# Interface substitutions in a nanobody designed against an Enterococcus DUF4649 protein

The starting design was a 124-residue nanobody modelled against a DUF4649 domain-containing protein from Enterococcus. No measurements entered this work; all structures and outcomes were predicted.

Target sequence: MLEIHYLKNGSKEIATVESPERFLASQYLEVPPFEDHYPVEEVFLDGKRITLRDRTISGLFNYLNTK

Starting nanobody: QVQLQESGGGLVQAGDSLRLSCAASGRTSSIKLMGWFRQAPGKEREFVAGIGRSSSSTHYADFVKGRFTISRDNVKNTVYLQMNSLKPEDTAVYYCAAYAGEIVRLNADSVDYWGQGTQVTVSS

Predicted complex (target, then binder):
């Protein structure tokens, strides 16, 4: 269970995605649910906080898409 | 369906503390986030605090200023709001709220389930 705290046009939203794989797949859609530039405040994976170097949706994508 | 039951409201003096509880029952596995709103007479409901599935996923309105703390008991599906240093301005009906959507906006319009409300009255 992936929990993403991000800003959409300055407004805080919290998304729950069933898995990292579902998040990655969603970003390949013609209109992805999350734009790459949205700032990311926090991310939890299965309740564990993830630290991102690049605190954006694209930064999260790259983090989850390693290996 | 999800049912929410609040408790712990009452009449207190300024500077006192109260602890509100909200027990969730029914299809609780669908809940993504729980929280508290409040509504003072003549005003709209406003967000107070929220907590995700992780006890570390906490959110507070700016007016809380560290006076309130939200927590949860994952075994009992119960969320608590510890309210310290209460002020007359905190007088309101406090509503438990639950969000079941994949995208949560911390506003009343995104809330999927509401409790019945519990009155908190703070006298000077």
């Amino acid at each position: 269970m992936l929990e993403i705290h991000y800003l959409k046009n300055g407004s805080k939203e919290i998304a729950t995605v069933e898995s990292p794989e579902r998040f990655l797949a969603s970003q390949y859609l013609e209109v992805p649910p999350f734009e790459d530039h949205y700032p990311v405040e926090e991310v939890f994976l299965d309740g564990k906080r993830i630290t991102l170097r690049d605190r954006t949706i694209s930064g999260l994508f790259n983090y989850l898409n390693t290996k | 369906q999800v049912q929410l039951q609040e408790s712990g409201g009452g009449l207190v003096q300024a500077g006192d503390s109260l602890r509100l509880s909200c027990a969730a029952s029914g299809r609780t596995s669908s809940i993504k986030l729980m929280g508290w709103f409040r509504q003072a007479p003549g005003k709209e409901r406003e967000f107070v605090a929220g907590i995700g599935r992780s006890s570390s996923s906490t959110h507070y309105a700016d007016f809380v200023k560290g006076r309130f703390t939200i927590s949860r008991d994952n075994v009992k599906n119960t969320v608590y709001l510890q309210m310290n240093s209460l002020k007359p301005e905190d007088t309101a009906v406090y509503y438990c709220a639950a969000y079941a959507g994949e995208i949560v906006r911390l506003n009343a319009d995104s809330v999927d389930y509401w409790g019945q409300g519990t009155q908190v009255t703070v006298s000077s």

Residues are numbered sequentially along each chain, not by an antibody scheme. CDR3 lay along a target strand, its Glu102 and Val104 forming backbone hydrogen bonds with target Thr16 and Ile14, respectively. CDR2 met target Glu3, His5, Lys12, Ile14, Phe44 and Gly47, while CDR1 touched target Thr16. Each mutant was made from the parent sequence, meaning the best nanobody at that point.

## The CDR3 strand pairing and its surroundings

Val104Tyr was predicted to be a setback. Valine had paired with the backbone of target Ile14, whereas the mutant could not be placed reliably. The aromatic ring may have been hard to accommodate beside that pairing.

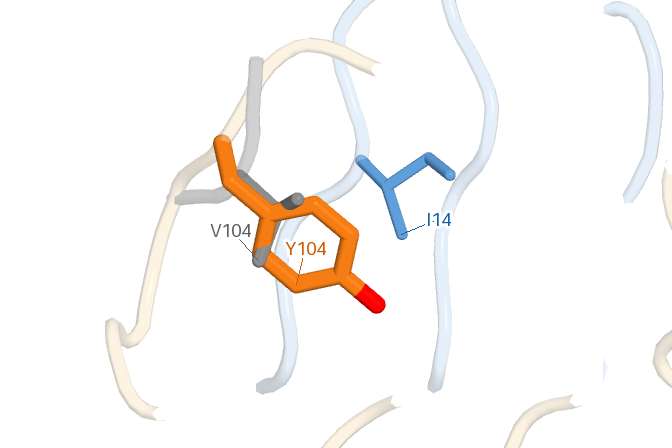
Val104Tyr beside target Ile14, with the old side chain in gray, the new in orange and the target in blue. Throughout, dashed lines are the polar contacts of just the one model drawn; the text follows the consensus of the predictions, so the two can differ.

When Lys32Glu, Gly52Arg and Leu106Gly were introduced, the modelled complex was far weaker. Lys32 in CDR1 had rested on target Thr16, Gly52 in CDR2 had grazed target Glu3, and Leu106 in CDR3 had covered target Ile14. No dependable pose remained, and the effects of charge reversal, added bulk and lost hydrophobic surface could not be separated.

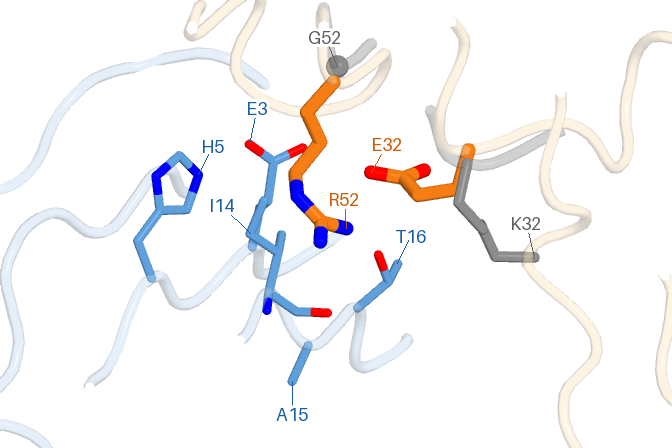
Gly52Arg and Lys32Glu overlaid on the parent pose, near target Glu3, His5 and Thr16.

After Arg53Ser, Ser54Thr and Ile103Asn, predicted binding fell sharply. In CDR2, Arg53 had brushed target Glu3 and Ser54 had contacted target Phe44 and Gly47, while Ile103 had nestled against target Glu13, Ala15 and Phe34. A polar amide may have suited that partly hydrophobic patch poorly, although the mutant's placement was uncertain and no substitution was isolated.

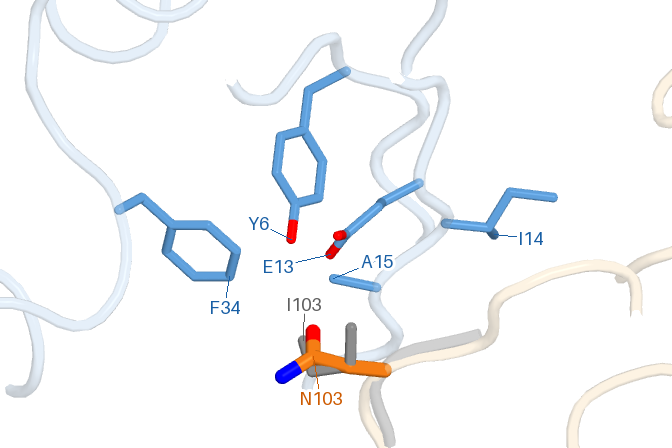
Ile103Asn with target Glu13, Ala15 and Phe34.

Following Val104Trp, computed binding was greatly reduced. The pairing with target Ile14 gave way to an unresolved arrangement, again suggesting that a large ring fitted poorly here.

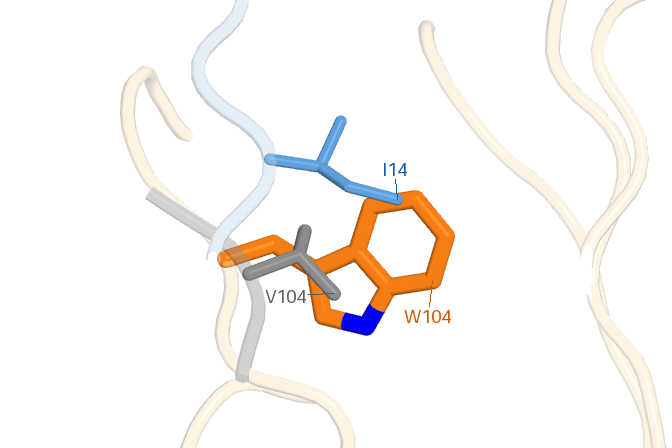
Val104Trp beside target Ile14.

Ile103Leu was a likely setback. Isoleucine had fitted against target Glu13, Ala15 and Phe34, but its isomer yielded no reliable complex. Because both are hydrophobic, side-chain shape probably mattered.

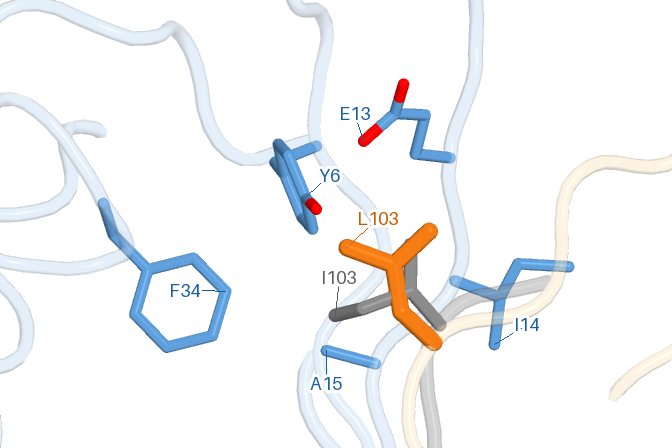
Ile103Leu overlaid on the parent pose, with target Glu13, Ala15 and Phe34.

With Ser56Asp, Tyr99Phe and Glu102Gly, the predicted complex was weaker. Ser56 had touched target Phe44, Glu102 had paired with target Thr16, and Tyr99 in CDR3 had made no persistent contact. A charge beside the phenyl ring or a flexible glycine in the paired segment could have been responsible, but the pose was too uncertain to tell.

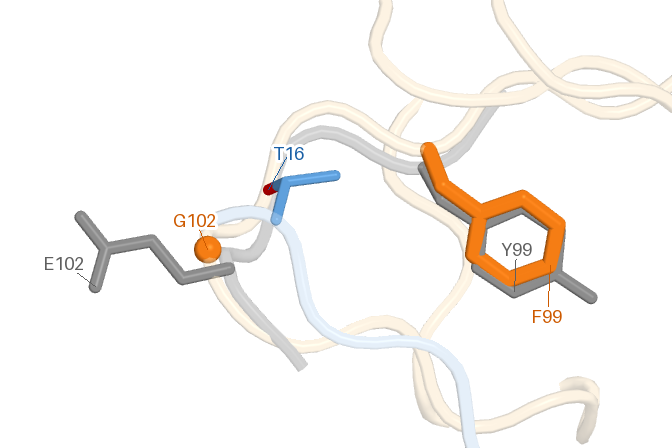
Glu102Gly and Tyr99Phe with target Thr16.

Relative to the parent sequence, Gly52Lys, Val104Leu and Arg105Lys moved modelled binding steeply downward. Gly52 had skimmed target Glu3, Val104 had paired with target Ile14, and Arg105 had formed a salt bridge with target Glu13 near the like-charged target Lys8. No new contacts could be assigned with confidence.

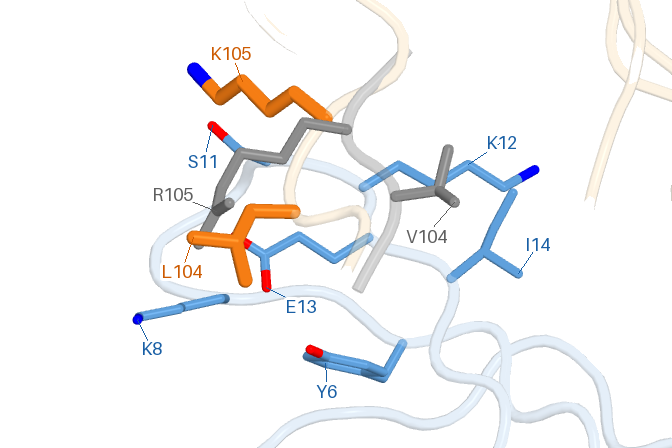
Arg105Lys and Val104Leu overlaid on the parent pose, near target Lys8, Glu13 and Ile14.

Following Val104Leu alone, predicted binding was also greatly reduced. This substitution thus sufficed to unsettle the pose built on target Ile14. Since leucine, tyrosine and tryptophan all fared poorly, the site may have preferred valine's compact, β-branched shape, which suits an extended backbone. The starting design remained the parent sequence.

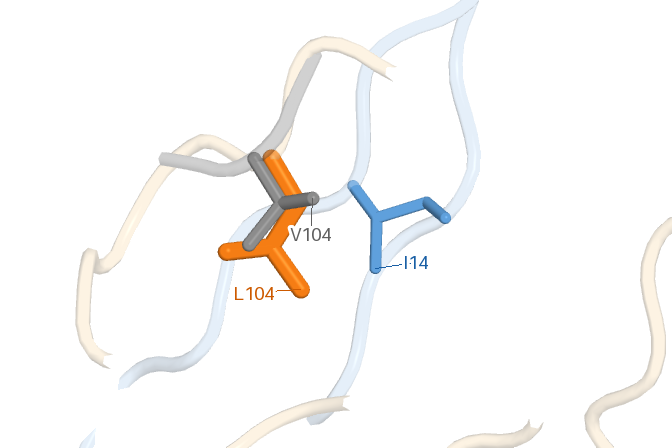
Val104Leu overlaid on the parent pose, beside target Ile14.

## CDR2 and the target's N-terminal region

Ser54Tyr was predicted to be an improvement and entered the parent sequence. Serine had contacted target Phe44 and Gly47; tyrosine instead lay against target Met1, a plausible partner for an aromatic ring. Nanobody Ser55 gained a hydrogen bond to target Glu3 and took over from Ser56 against target Phe44, while Ser57 lost its hydrogen bond to target His5. The benefit may have come partly from this rearrangement.

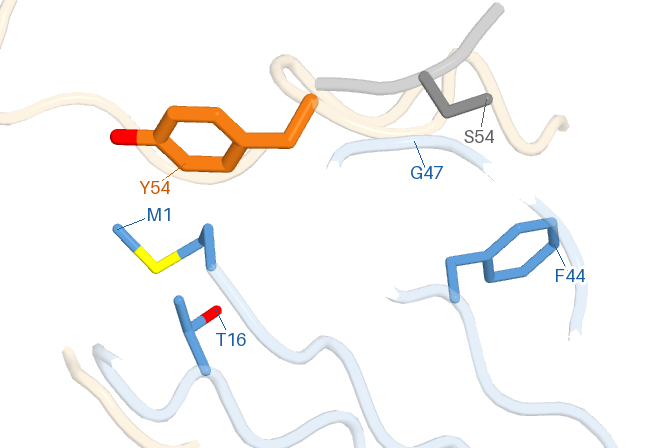
Ser54Tyr with target Met1, Phe44 and Gly47.

When Tyr54Phe, Ser57Thr and His59Thr were introduced, the computed complex was much weaker. The nanobody shifted, and Phe54 lost the contact with target Met1. Thr57 left target Phe44 and only grazed Glu3 and Gly47, while Thr59 stayed on target Ile14 without histidine's hydrogen bond to target Lys12. Ser55 and Ile103 also came away from target Phe44 and Glu13, respectively.

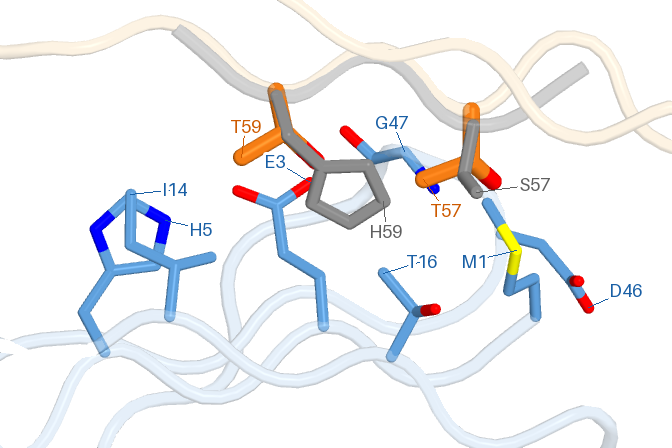
His59Thr and Ser57Thr near target Glu3, Ile14 and Gly47, with the parent overlaid on the new pose.

After Arg53Trp, predicted binding moved upward, and the substitution was retained. Neither residue contacted the target consistently in this background, so the contacts did not explain the gain.

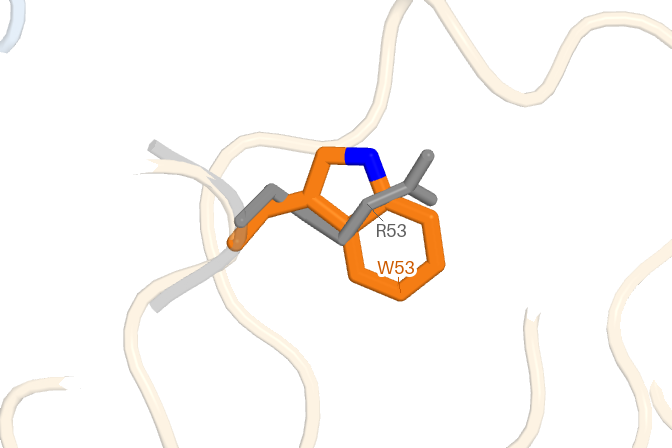
Arg53Trp, with no target residue close enough to draw.

## The three loops across the target's strands

Following Glu102Tyr, modelled binding was essentially unaltered, and the parent sequence was kept. The backbone hydrogen bond to target Thr16 persisted, the ring added packing on that residue, and nanobody Leu106 regained contact with target Ile14, all without evident benefit.

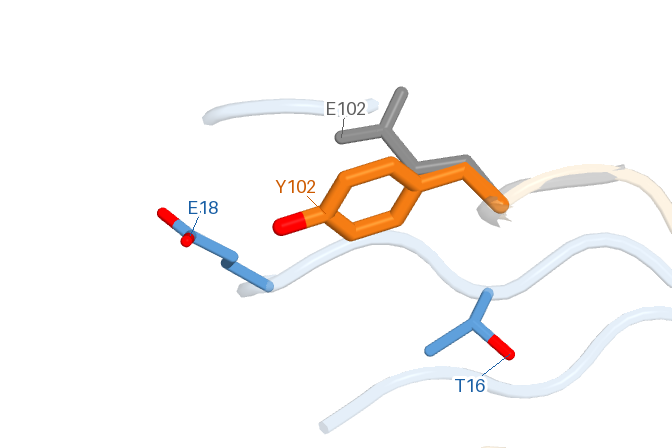
Glu102Tyr with target Thr16 and Glu18.

Ile103Arg was predicted to be a major setback. Arginine stayed on target Ala15 but left Glu13, reaching target Pro33 and hydrogen-bonding to its backbone. Nanobody Leu33 and Leu106 also gained contact with target Ile14. The cost of placing a long, charged side chain in a site suited to isoleucine may have outweighed these additions.

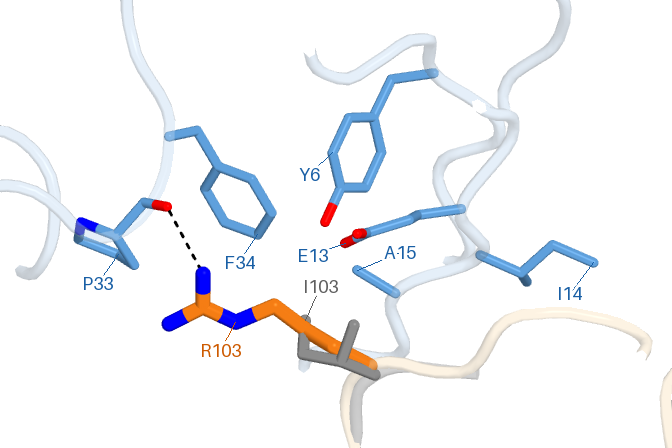
Ile103Arg with target Glu13, Ala15, Pro33 and Phe34.

With Ser55Ala, Ser57Thr and Val104Ile, the modelled complex was far weaker. Ala55 remained on target Phe44 but lost the hydrogen bond to Glu3. Thr57 kept both of those target contacts and added His5, Ile104 preserved the pairing with target Ile14, and Lys32 gained a hydrogen bond to target Thr16. The missing hydroxyl at position 55 was a plausible cause, as was extra bulk at the other two sites.

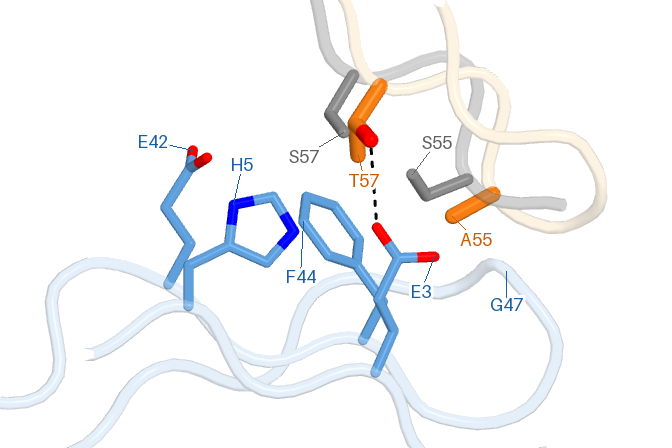
Ser57Thr and Ser55Ala with target Glu3, His5 and Phe44.

After Ser30Gly, computed binding moved neither up nor down appreciably, and serine was kept. This CDR1 position made no lasting target contact with either residue.

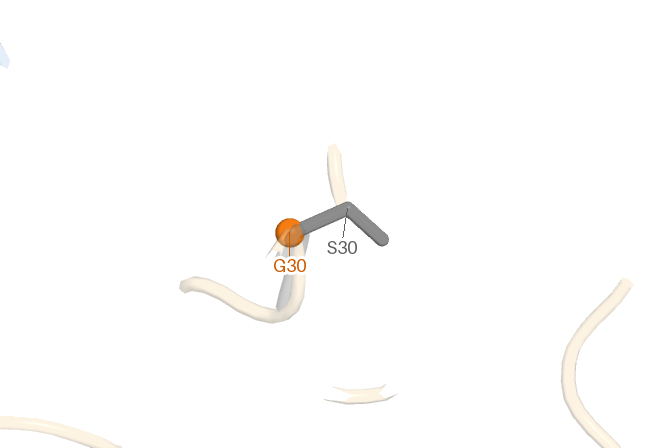
Ser30Gly, with no target residue near enough to show.

Following Ser55Ile, Glu102Gly and Ile103Tyr, predicted binding was severely reduced. Ser55 had engaged target Glu3 and Phe44, Glu102 had paired with target Thr16, and Ile103 had rested on target Glu13 and Ala15. The mutant had no trustworthy placement; a lost hydroxyl, a looser backbone and an oversized ring could each have contributed.

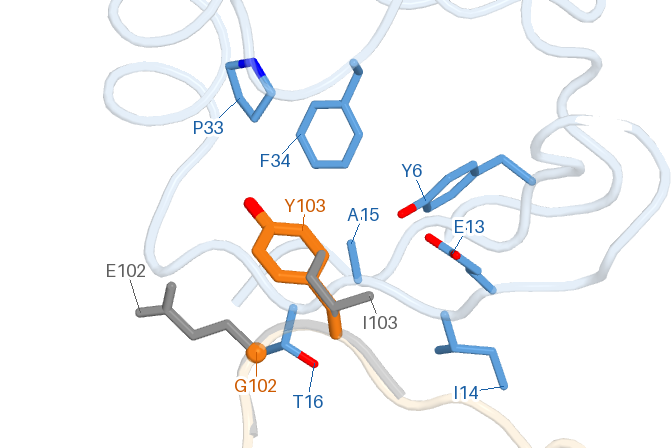
Ile103Tyr and Glu102Gly overlaid on the parent pose, near target Glu13, Ala15 and Thr16.

Tyr99Phe, Glu102Tyr and Asn107Thr together were a likely improvement and were carried forward. Tyr102 kept the backbone bond to target Thr16, leaned on that residue and hydrogen-bonded to target Glu18, while Arg105 lost its salt bridge with target Glu13. CDR3 positions 99 and 107 had no stable target contact before or after. Because Glu102Tyr alone had been neutral, the gain could not be assigned to one substitution.

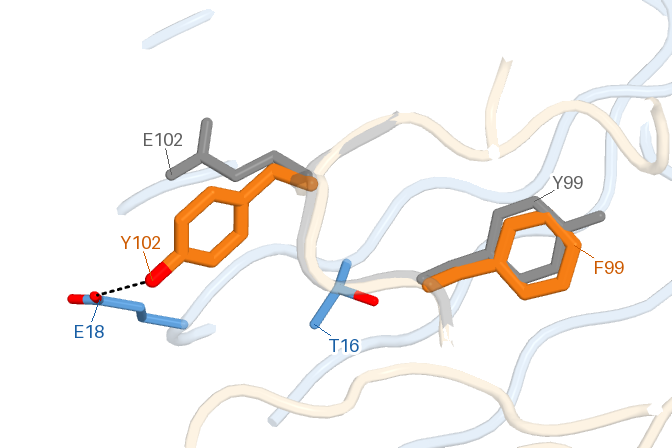
Glu102Tyr and Tyr99Phe with target Thr16 and Glu18.

## The whole interface

The best design carried Arg53Trp, Ser54Tyr, Tyr99Phe, Glu102Tyr and Asn107Thr. Its interface was modelled with confidence, and it was predicted to bind far better than the starting design.

Final nanobody: QVQLQESGGGLVQAGDSLRLSCAASGRTSSIKLMGWFRQAPGKEREFVAGIGWYSSSTHYADFVKGRFTISRDNVKNTVYLQMNSLKPEDTAVYYCAAFAGYIVRLTADSVDYWGQGTQVTVSS

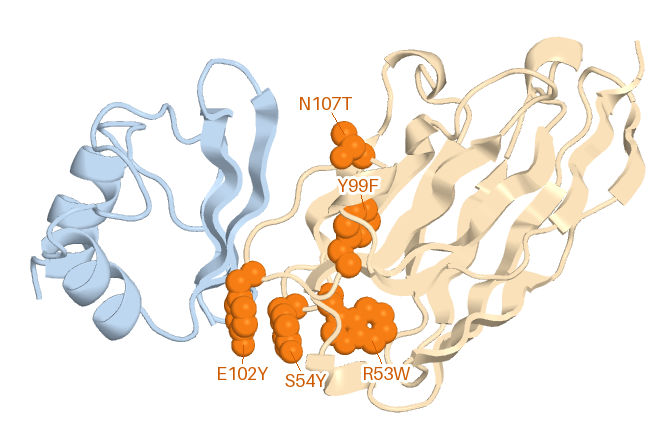
The final complex, with the target in pale blue, the nanobody in pale orange and substituted side chains as orange spheres.

The predictions favored a CDR3 whose positions 102 and 104 paired with the backbone of target Thr16 and Ile14. Valine was preferred at 104, and isoleucine at 103 against target Glu13, Ala15 and Phe34. Tyrosine at 102 reached target Glu18, but appeared in an improved mutant only alongside Phe99 and Thr107. Nanobody Lys32, Arg105 and Leu106 supplied flanking packing, and the salt bridge from Arg105 appeared dispensable.

In CDR2, the predictions favored tyrosine at 54 against target Met1, small hydroxyl-bearing serines at 55 and 57 by target Glu3 and Phe44, and histidine at 59 by target Lys12 and Ile14, although the last three positions were changed only in combinations. Tryptophan was preferred at 53 without a steady contact. The clearest changes to avoid were leucine, tyrosine or tryptophan at 104 and leucine or arginine at 103, two positions where even a conservative substitution lowered predicted binding.